Q: The target is the putative phosphinothricin acetyltransferase YwnH: MDKIIIRPMTPEDWGAVSRIYVEGIATEYATFQTECPPYTAWDASHTKECRLVILSGGVLAGWCALHRVDPRWCYRGVAEVSIYVGEQFRGHGLGFRLLSALCAAAEKAGYWTLQSTVLQDNVASRALHTKCGFRLVGRRERIARDCHGRWLDTYLMERRAAADEPEGFKKL

The starting binder is a nanobody: QLQLVESGGGLVQAGGSMRLSCAASGSIGGKVVGWHRQAPGKQRELVAAIAGDVTIYDDSVKGRFTISRDNTKNTVYLQMNSLKVEDTAVYYCARASGSRGHARYWGQGTQVTVSS

Modelled complex:
């Protein structure tokens, strides 16, 4: 039985993290991305807290992180989720464990709302987020246009922290 | 429209080497480009991908195949060494399109046949 460990991401994880990210882009798993940024750009665009990796049998199997949705101070407790699981590790409940851990870490860090943008056809991602307590806010019709001129809908999903004032919100 | 053209396939004996090329009609820049293959009776599978300095490989080809690119020529290469009969497939290059699972920019494919 493979041992599952969830721990904070370190800069030394970037090799494995970026490989999972490139795989997700190449197979268009859970992403609109077409490029993998260099570490310095990725590091600058994500919160320093709430960066987690999940290991299966010592192998980094997935990662997650947060980025702020709005620079205005009144939205400082609102962040968007990035979560990726390597192709060979999908379908084994690792996404649920990782997203659950992220939700707990985010609430402890003071985030009162997490958002996720889910592609209209990504039933697995919608199910994962629902299982982790995200509610469907709405469908955003024709919000994206791909490079072939096709209009795409997305679903906006949100999770509100259980506490009105999460433990760490004053630190934000 | 971006067009991708694969070349370099053909017949090769097991243990041999071959280099595939994927020439793009426009800039591929920092976009993720992948080589995929489809063997007879099997689903198309990702073999290797490149994005900037990051490369990934399917376990079945690790250590034998190398993906690289030349941005001045808008060309991505797949160097295939120590070829096995199991590597026989049509090889396709594809560039990420930013849409889910569909409408990736695909080439027409190039046949690689490895004989024993």
């Amino acid at each position: 039985m493979d041992k599952i460990i969830i721990r904070p991401m370190t800069p030394e994880d970037w090799g494995a993290v970026s490989r999972i990210y490139v795989e997700g882009i190449a197979t268009e798993y859970a992403t609109f991305q077409t490029e993998c940024p260099p570490y310095t750009a990725w590091d600058a665009s994500h919160t320093k807290e709430c960066r987690l990796v999940i290991l299966s049998g010592g192998v980094l199997a997935g990662w997650c992180a947060l980025h702020r949705v709005d620079p205005r101070w009144c939205y400082r407790g609102v962040a968007e989720v990035s979560i990726y699981v390597g192709e060979q590790f999908r379908g084994h409940g690792l996404g649920f464990r990782l997203l659950s851990a992220l939700c707990a870490a985010a609430e402890k860090a003071g985030y009162w709302t997490l958002q996720s943008t889910v592609l209209q056809d990504n039933v697995a991602s919608r199910a994962l987020h629902t299982k982790c307590g995200f509610r469907l806010v709405g469908r955003r019709e024709r919000i994206a246009r791909d490079c072939h001129g096709r209009w795409l809908d997305t679903y906006l999903m949100e999770r509100r922290a259980a506490a009105d004032e999460p433990e760490g919100f004053k630190k934000l | 429209q971006l067009q991708l053209v694969e070349s370099g396939g053909g017949l090769v004996q097991a243990g041999g080497s071959m280099r595939l090329s994927c020439a793009a009609s426009g800039s591929i820049g920092g976009k993720v480009v992948g080589w995929h293959r489809q063997a007879p009776g099997k689903q198309r599978e990702l073999v290797a991908a490149i994005a900037g300095d990051v490369t990934i490989y399917d376990d079945s080809v690790k250590g034998r195949f190398t993906i690289s690119r030349d941005n001045t020529k808008n060309t991505v290469y797949l160097q295939m060494n120590s070829l096995k009969v199991e590597d026989t497939a049509v090889y396709y290059c594809a560039r990420a399109s930013g849409s889910r699972g569909h409408a990736r920019y695909w080439g027409q494919g190039t046949q690689v046949t490895v004989s024993s």

How does it sit?

A: All structures and binding effects here are computed predictions, not laboratory measurements. Numbering is sequential rather than by an antibody scheme, and residues are the binder's unless marked as target.

In CDR1, K31 forms a salt bridge with target E35, while V32 rests on target I25 and A26 and pairs backbones with target T34. CDR2 lies along the helix around target V22. CDR3 hydrogen-bonds to target E28, D146, C147 and H148.

Q: Is the variant with I56->Q, G98->T and Y105->I a stronger binder than the start?

A: No, it is predicted to be weaker. I56 covers target R19, V22 and E23, Y105 hydrogen-bonds to the target C147 backbone, and G98 grazes the surface. The variant has no reliable placement, and no single change can be blamed. The start remains the working design.

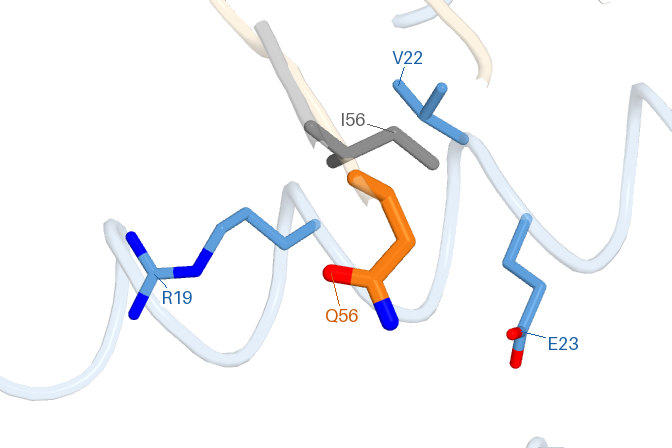
I56->Q beside target R19, V22 and E23, with the old side chain gray, the new orange and target residues blue. Throughout, dashed lines are the polar contacts of just the one model drawn; some don't hold up in repeat predictions, and the text doesn't count them.

Q: Is V54->F a gain or a loss?

A: A predicted loss. V54 fits against target S18, R19 and V22. The variant's position is uncertain, but a phenyl ring may be too bulky against this helix.

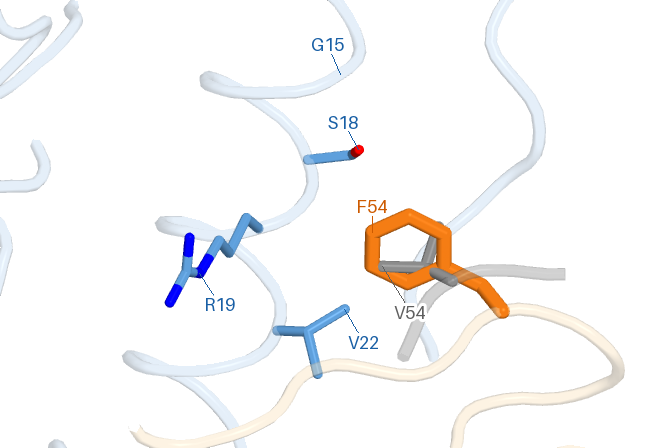
V54->F with target G15, S18, R19 and V22.

Q: Which way does binding move with V32->F, V54->T and S99->E?

A: Downward in the prediction, with no dependable pose. The changes enlarge one packing valine, make another polar, and put an acid where serine hydrogen-bonds to acidic target D146. Any could contribute.

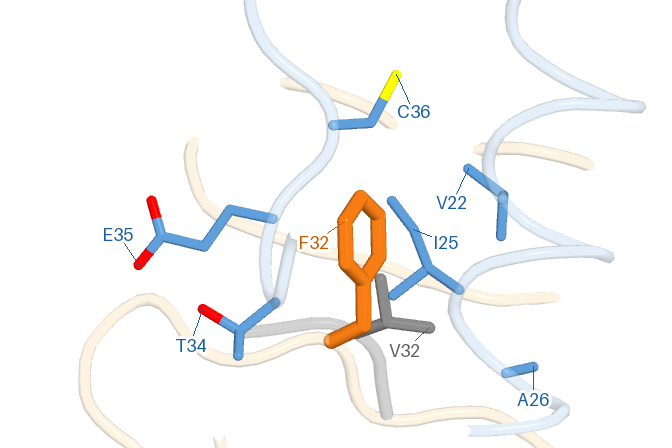
V32->F with target I25, A26 and T34.

Q: Does A49->I make it bind better?

A: No, modelled binding is worse. A49 only brushes target V22 and A26, yet isoleucine leaves the docking unresolved. Light contact may not mean spare room.

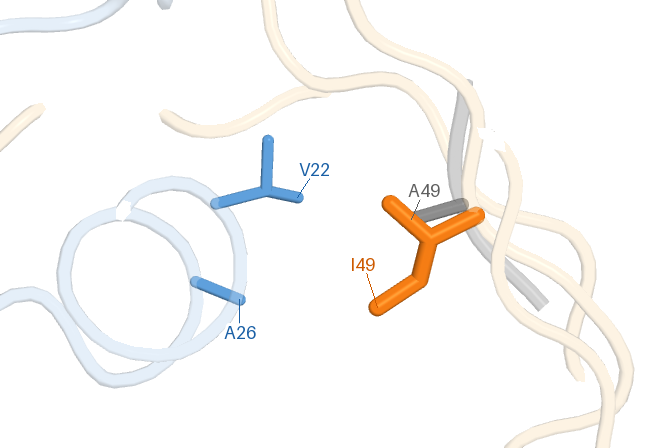
A49->I with target V22 and A26.

Q: Is the V32->I, S99->G and R104->S variant stronger?

A: No, it is computed to be weaker. It enlarges V32 and removes the side chains meeting target D146 and E28. Without a trustworthy structure, the cause stays open.

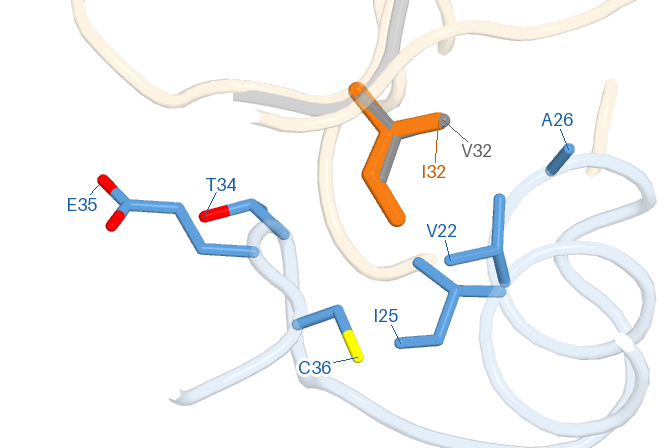
V32->I with target I25, A26 and T34.

Q: Is S97->Y a gain or a loss?

A: A loss, as modelled. S97 hydrogen-bonds to target E28 through both side chain and backbone. Tyrosine may crowd that spot, though its contacts cannot be reliably assigned.

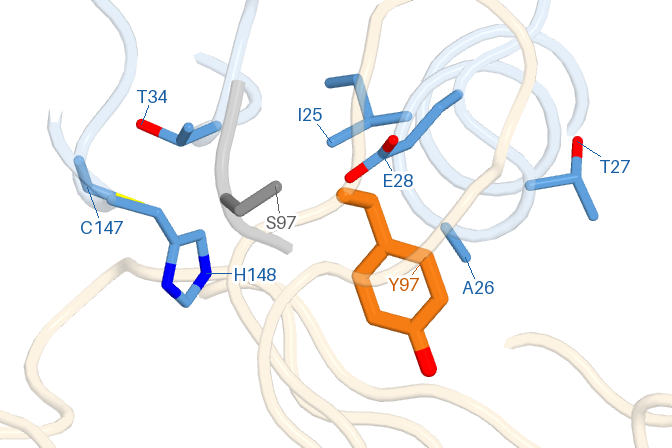
S97->Y laid onto the earlier pose, with target E28, T34 and C147.

Q: Where does binding go with A51->G, A103->S and R104->S?

A: Sharply upward in the prediction, and this becomes the working design. Both new serines hydrogen-bond to target E28, replacing A103's contacts with target H148 and R104's packing on target E28. G51 eases off target V22, and G101 loses its backbone bond to target E28. Hydroxyls suit a carboxylate, which may explain the gain, but no change is isolated.

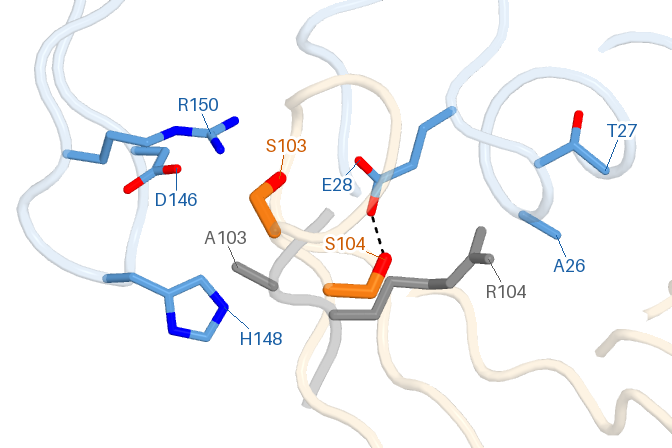
R104->S and A103->S with target E28, D146 and H148.

Q: Do V32->Q, I56->M and S103->I improve binding?

A: No, predicted binding is far worse, with no settled pose. Glutamine brings a polar group to the nonpolar patch at target I25 and A26, methionine reshapes the helix contact, and isoleucine lacks the hydroxyl that bonds to target E28.

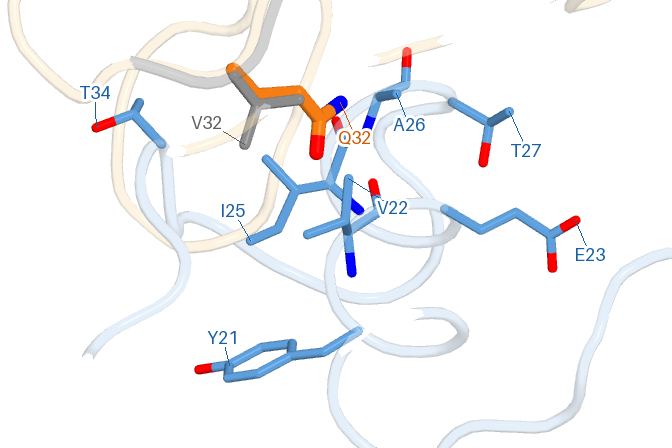
V32->Q laid onto the earlier pose, with target I25, A26 and T34.

Q: Is the S99->G, R100->P and G101->P variant stronger?

A: Yes, it is predicted to be stronger, and all three changes carry forward. R100's contacts with target D121 and N122 give way to P100 lying on target L119 and L152, while G99 and P101 make little contact. Backbone bonds to target E28 shift from positions 97, 99 and 100 to H102 and S103. Proline suits the leucines and may stiffen the loop in a useful shape.

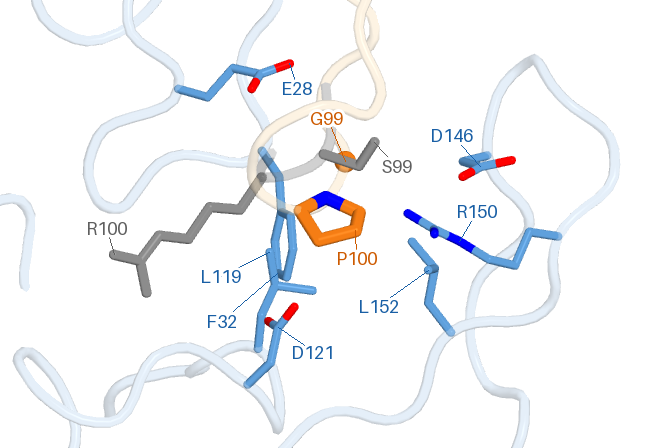
R100->P and S99->G with target E28, L119, D121 and L152.

Q: Are V54->Y, P101->I and Y105->T together a gain or a loss?

A: A large predicted loss, without a credible placement. A ring at 54 echoes the earlier phenylalanine, but freeing the loop at 101 or losing Y105's packing on target C147 could also matter.

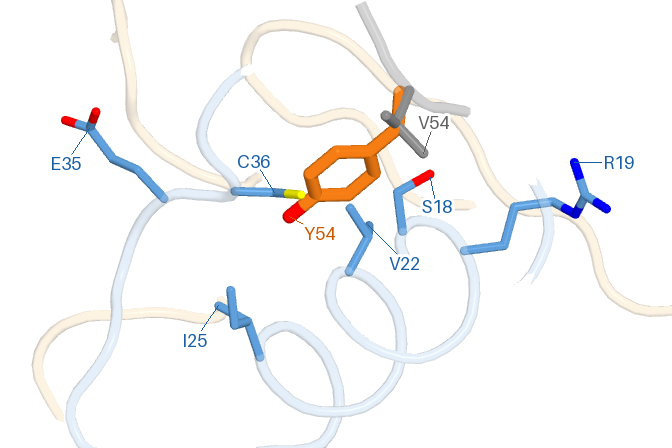
V54->Y laid onto the earlier pose, with target S18, R19 and V22.

Q: Which direction does S104->R take binding?

A: Upward, as computed, giving a new working design. Serine's bonds to target E28 give way to arginine bonding the backbone of target I25, A26 and E28 and leaning on target T27. Carbonyls at a helix end suit a positive side chain. P101 also gains packing on target Y29, though H102 and S103 lose their backbone bonds to target E28. This restores the starting residue, which the remodelled loop seemingly positions better.

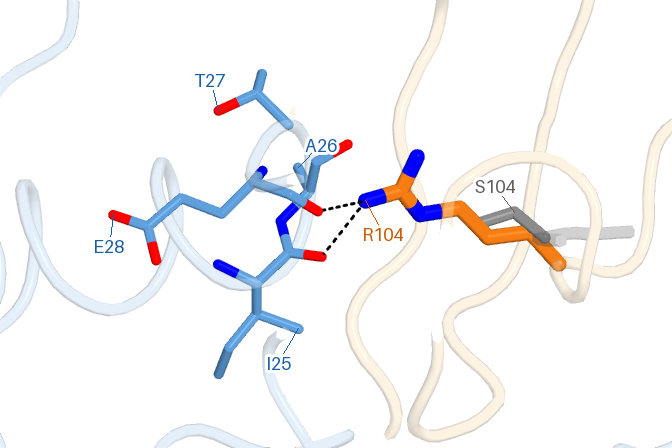
S104->R with target I25, A26, T27 and E28.

Q: Do K31->Q, T55->L and G98->Y make it bind better?

A: No, modelled binding is much worse. Unlike glycine, Y98 presses on target F32, D146 and L152 and bonds to the target F32 backbone. However, Q31 loses the salt bridge to target E35 and the bond to target T34, P100 leaves target L152, and H102 loses its bond to target R150. Position 55 stays peripheral. The losses apparently outweigh the new contacts.

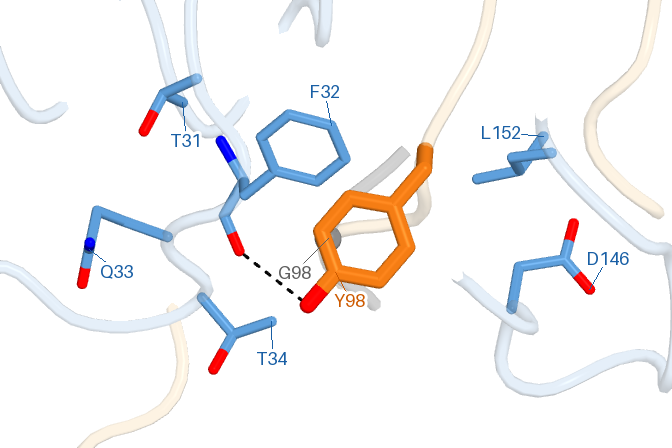
G98->Y with target F32, D146 and L152, the old binder laid onto the new pose.

Q: Is the G30->L, S97->G and R104->W variant stronger?

A: No, it is predicted to be about equivalent, so the working design stays. W104 lies on target A26 and T27, keeping the backbone bond to target H148 but losing arginine's side-chain bonds. L30 gains contact with target E35, while G97 gives up target C147. These effects may cancel.

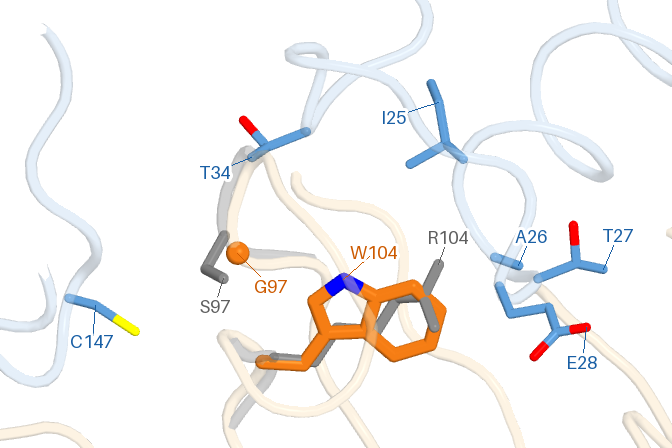
R104->W and S97->G with target A26, T27 and C147.

Q: Is combining V32->N, V54->Y and A96->M a gain or a loss?

A: A heavy computed loss, with the complex left uncertain. Each change replaces a small nonpolar contact: V32 around target I25, V54 around target V22, and A96 on target T34. Added polarity or bulk could be responsible.

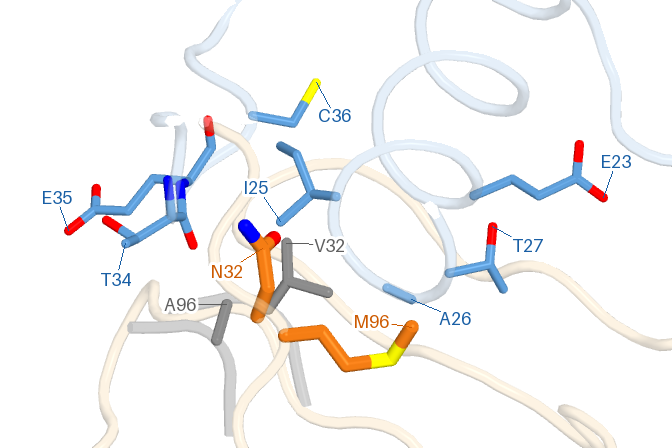
V32->N and A96->M laid onto the earlier pose, with target I25, A26 and T34.

Q: How does binding shift with G30->N, G51->I and H102->I?

A: Steeply downward in the prediction, and no clear pose emerges. Both glycines only skim the target, and H102 bonds to target R150 through backbone, so the old contacts explain little. Isoleucine at 51 might crowd target V22.

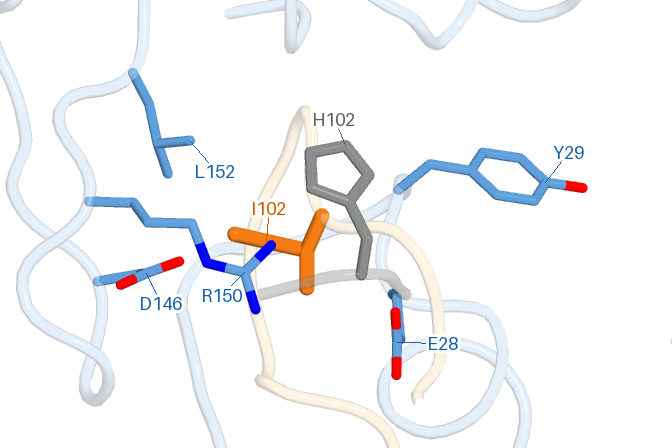
H102->I with target E28, Y29 and R150.

Q: Do A49->V, P100->D and H102->W improve binding?

A: No, it is expected to be far worse, and the variant cannot be placed securely. Aspartate puts charge where proline sits on target Y29 and L152. Extra bulk at 49, unfavorable earlier, or at 102 may contribute.

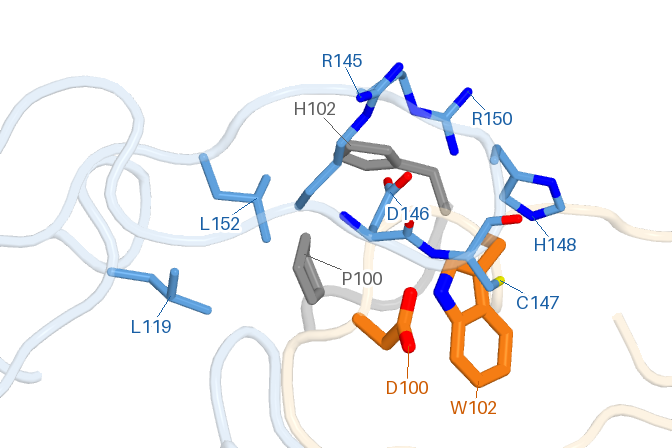
P100->D and H102->W laid onto the earlier pose, with target D146, R150 and L152.

Q: Is the G30->K, G98->S and Y105->N variant stronger?

A: No, it is modelled as weaker. K30 reaches target E35, S98 stays in light contact, and N105 trades packing on target C147 for hydrogen bonds to target H148 and R150. Meanwhile V32 loses target V22, S97 loses target C147, and H102 loses its bond to target R150. The new bonds seemingly fail to compensate.

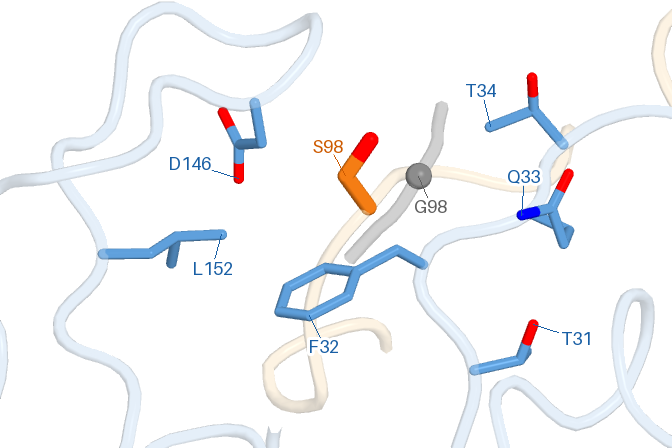
G98->S with target T31, F32, T34 and L152.

Q: Which design is best overall?

A: The one carrying A51->G, S99->G, R100->P, G101->P and A103->S, predicted to bind far better than the start, with a confidently modelled interface: QLQLVESGGGLVQAGGSMRLSCAASGSIGGKVVGWHRQAPGKQRELVAAIGGDVTIYDDSVKGRFTISRDNTKNTVYLQMNSLKVEDTAVYYCARASGGPPHSRYWGQGTQVTVSS

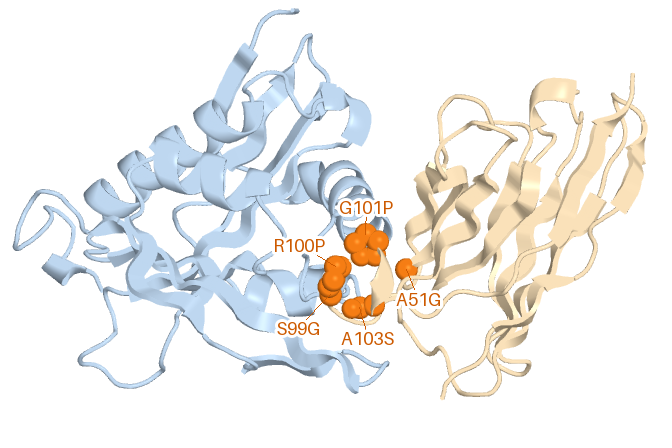
The final complex, with the target pale blue, the binder pale orange and side chains that differ from the start as orange spheres.

Q: What does this target want from a binder?

A: The predictions favor aliphatic side chains along the helix around target V22, supplied by V32, L46, V54 and I56, with a positive K31 beside target E35.

In CDR3 they favor glycine at 99 followed by prolines against target Y29 and L152, a combination supported only as a group. H102 makes a backbone bond to target R150, S103 offers a hydroxyl to target D146, and Y105 covers target C147. In this loop, arginine at 104 caps the target helix and outperforms serine, while tryptophan is tolerated alongside other changes.

The predictions disfavor an aromatic ring at 54 or 97 and extra bulk at 49. Less certainly, since the changes come in groups, they also argue against replacing V32, removing the charge at 31 or putting an acid at 100.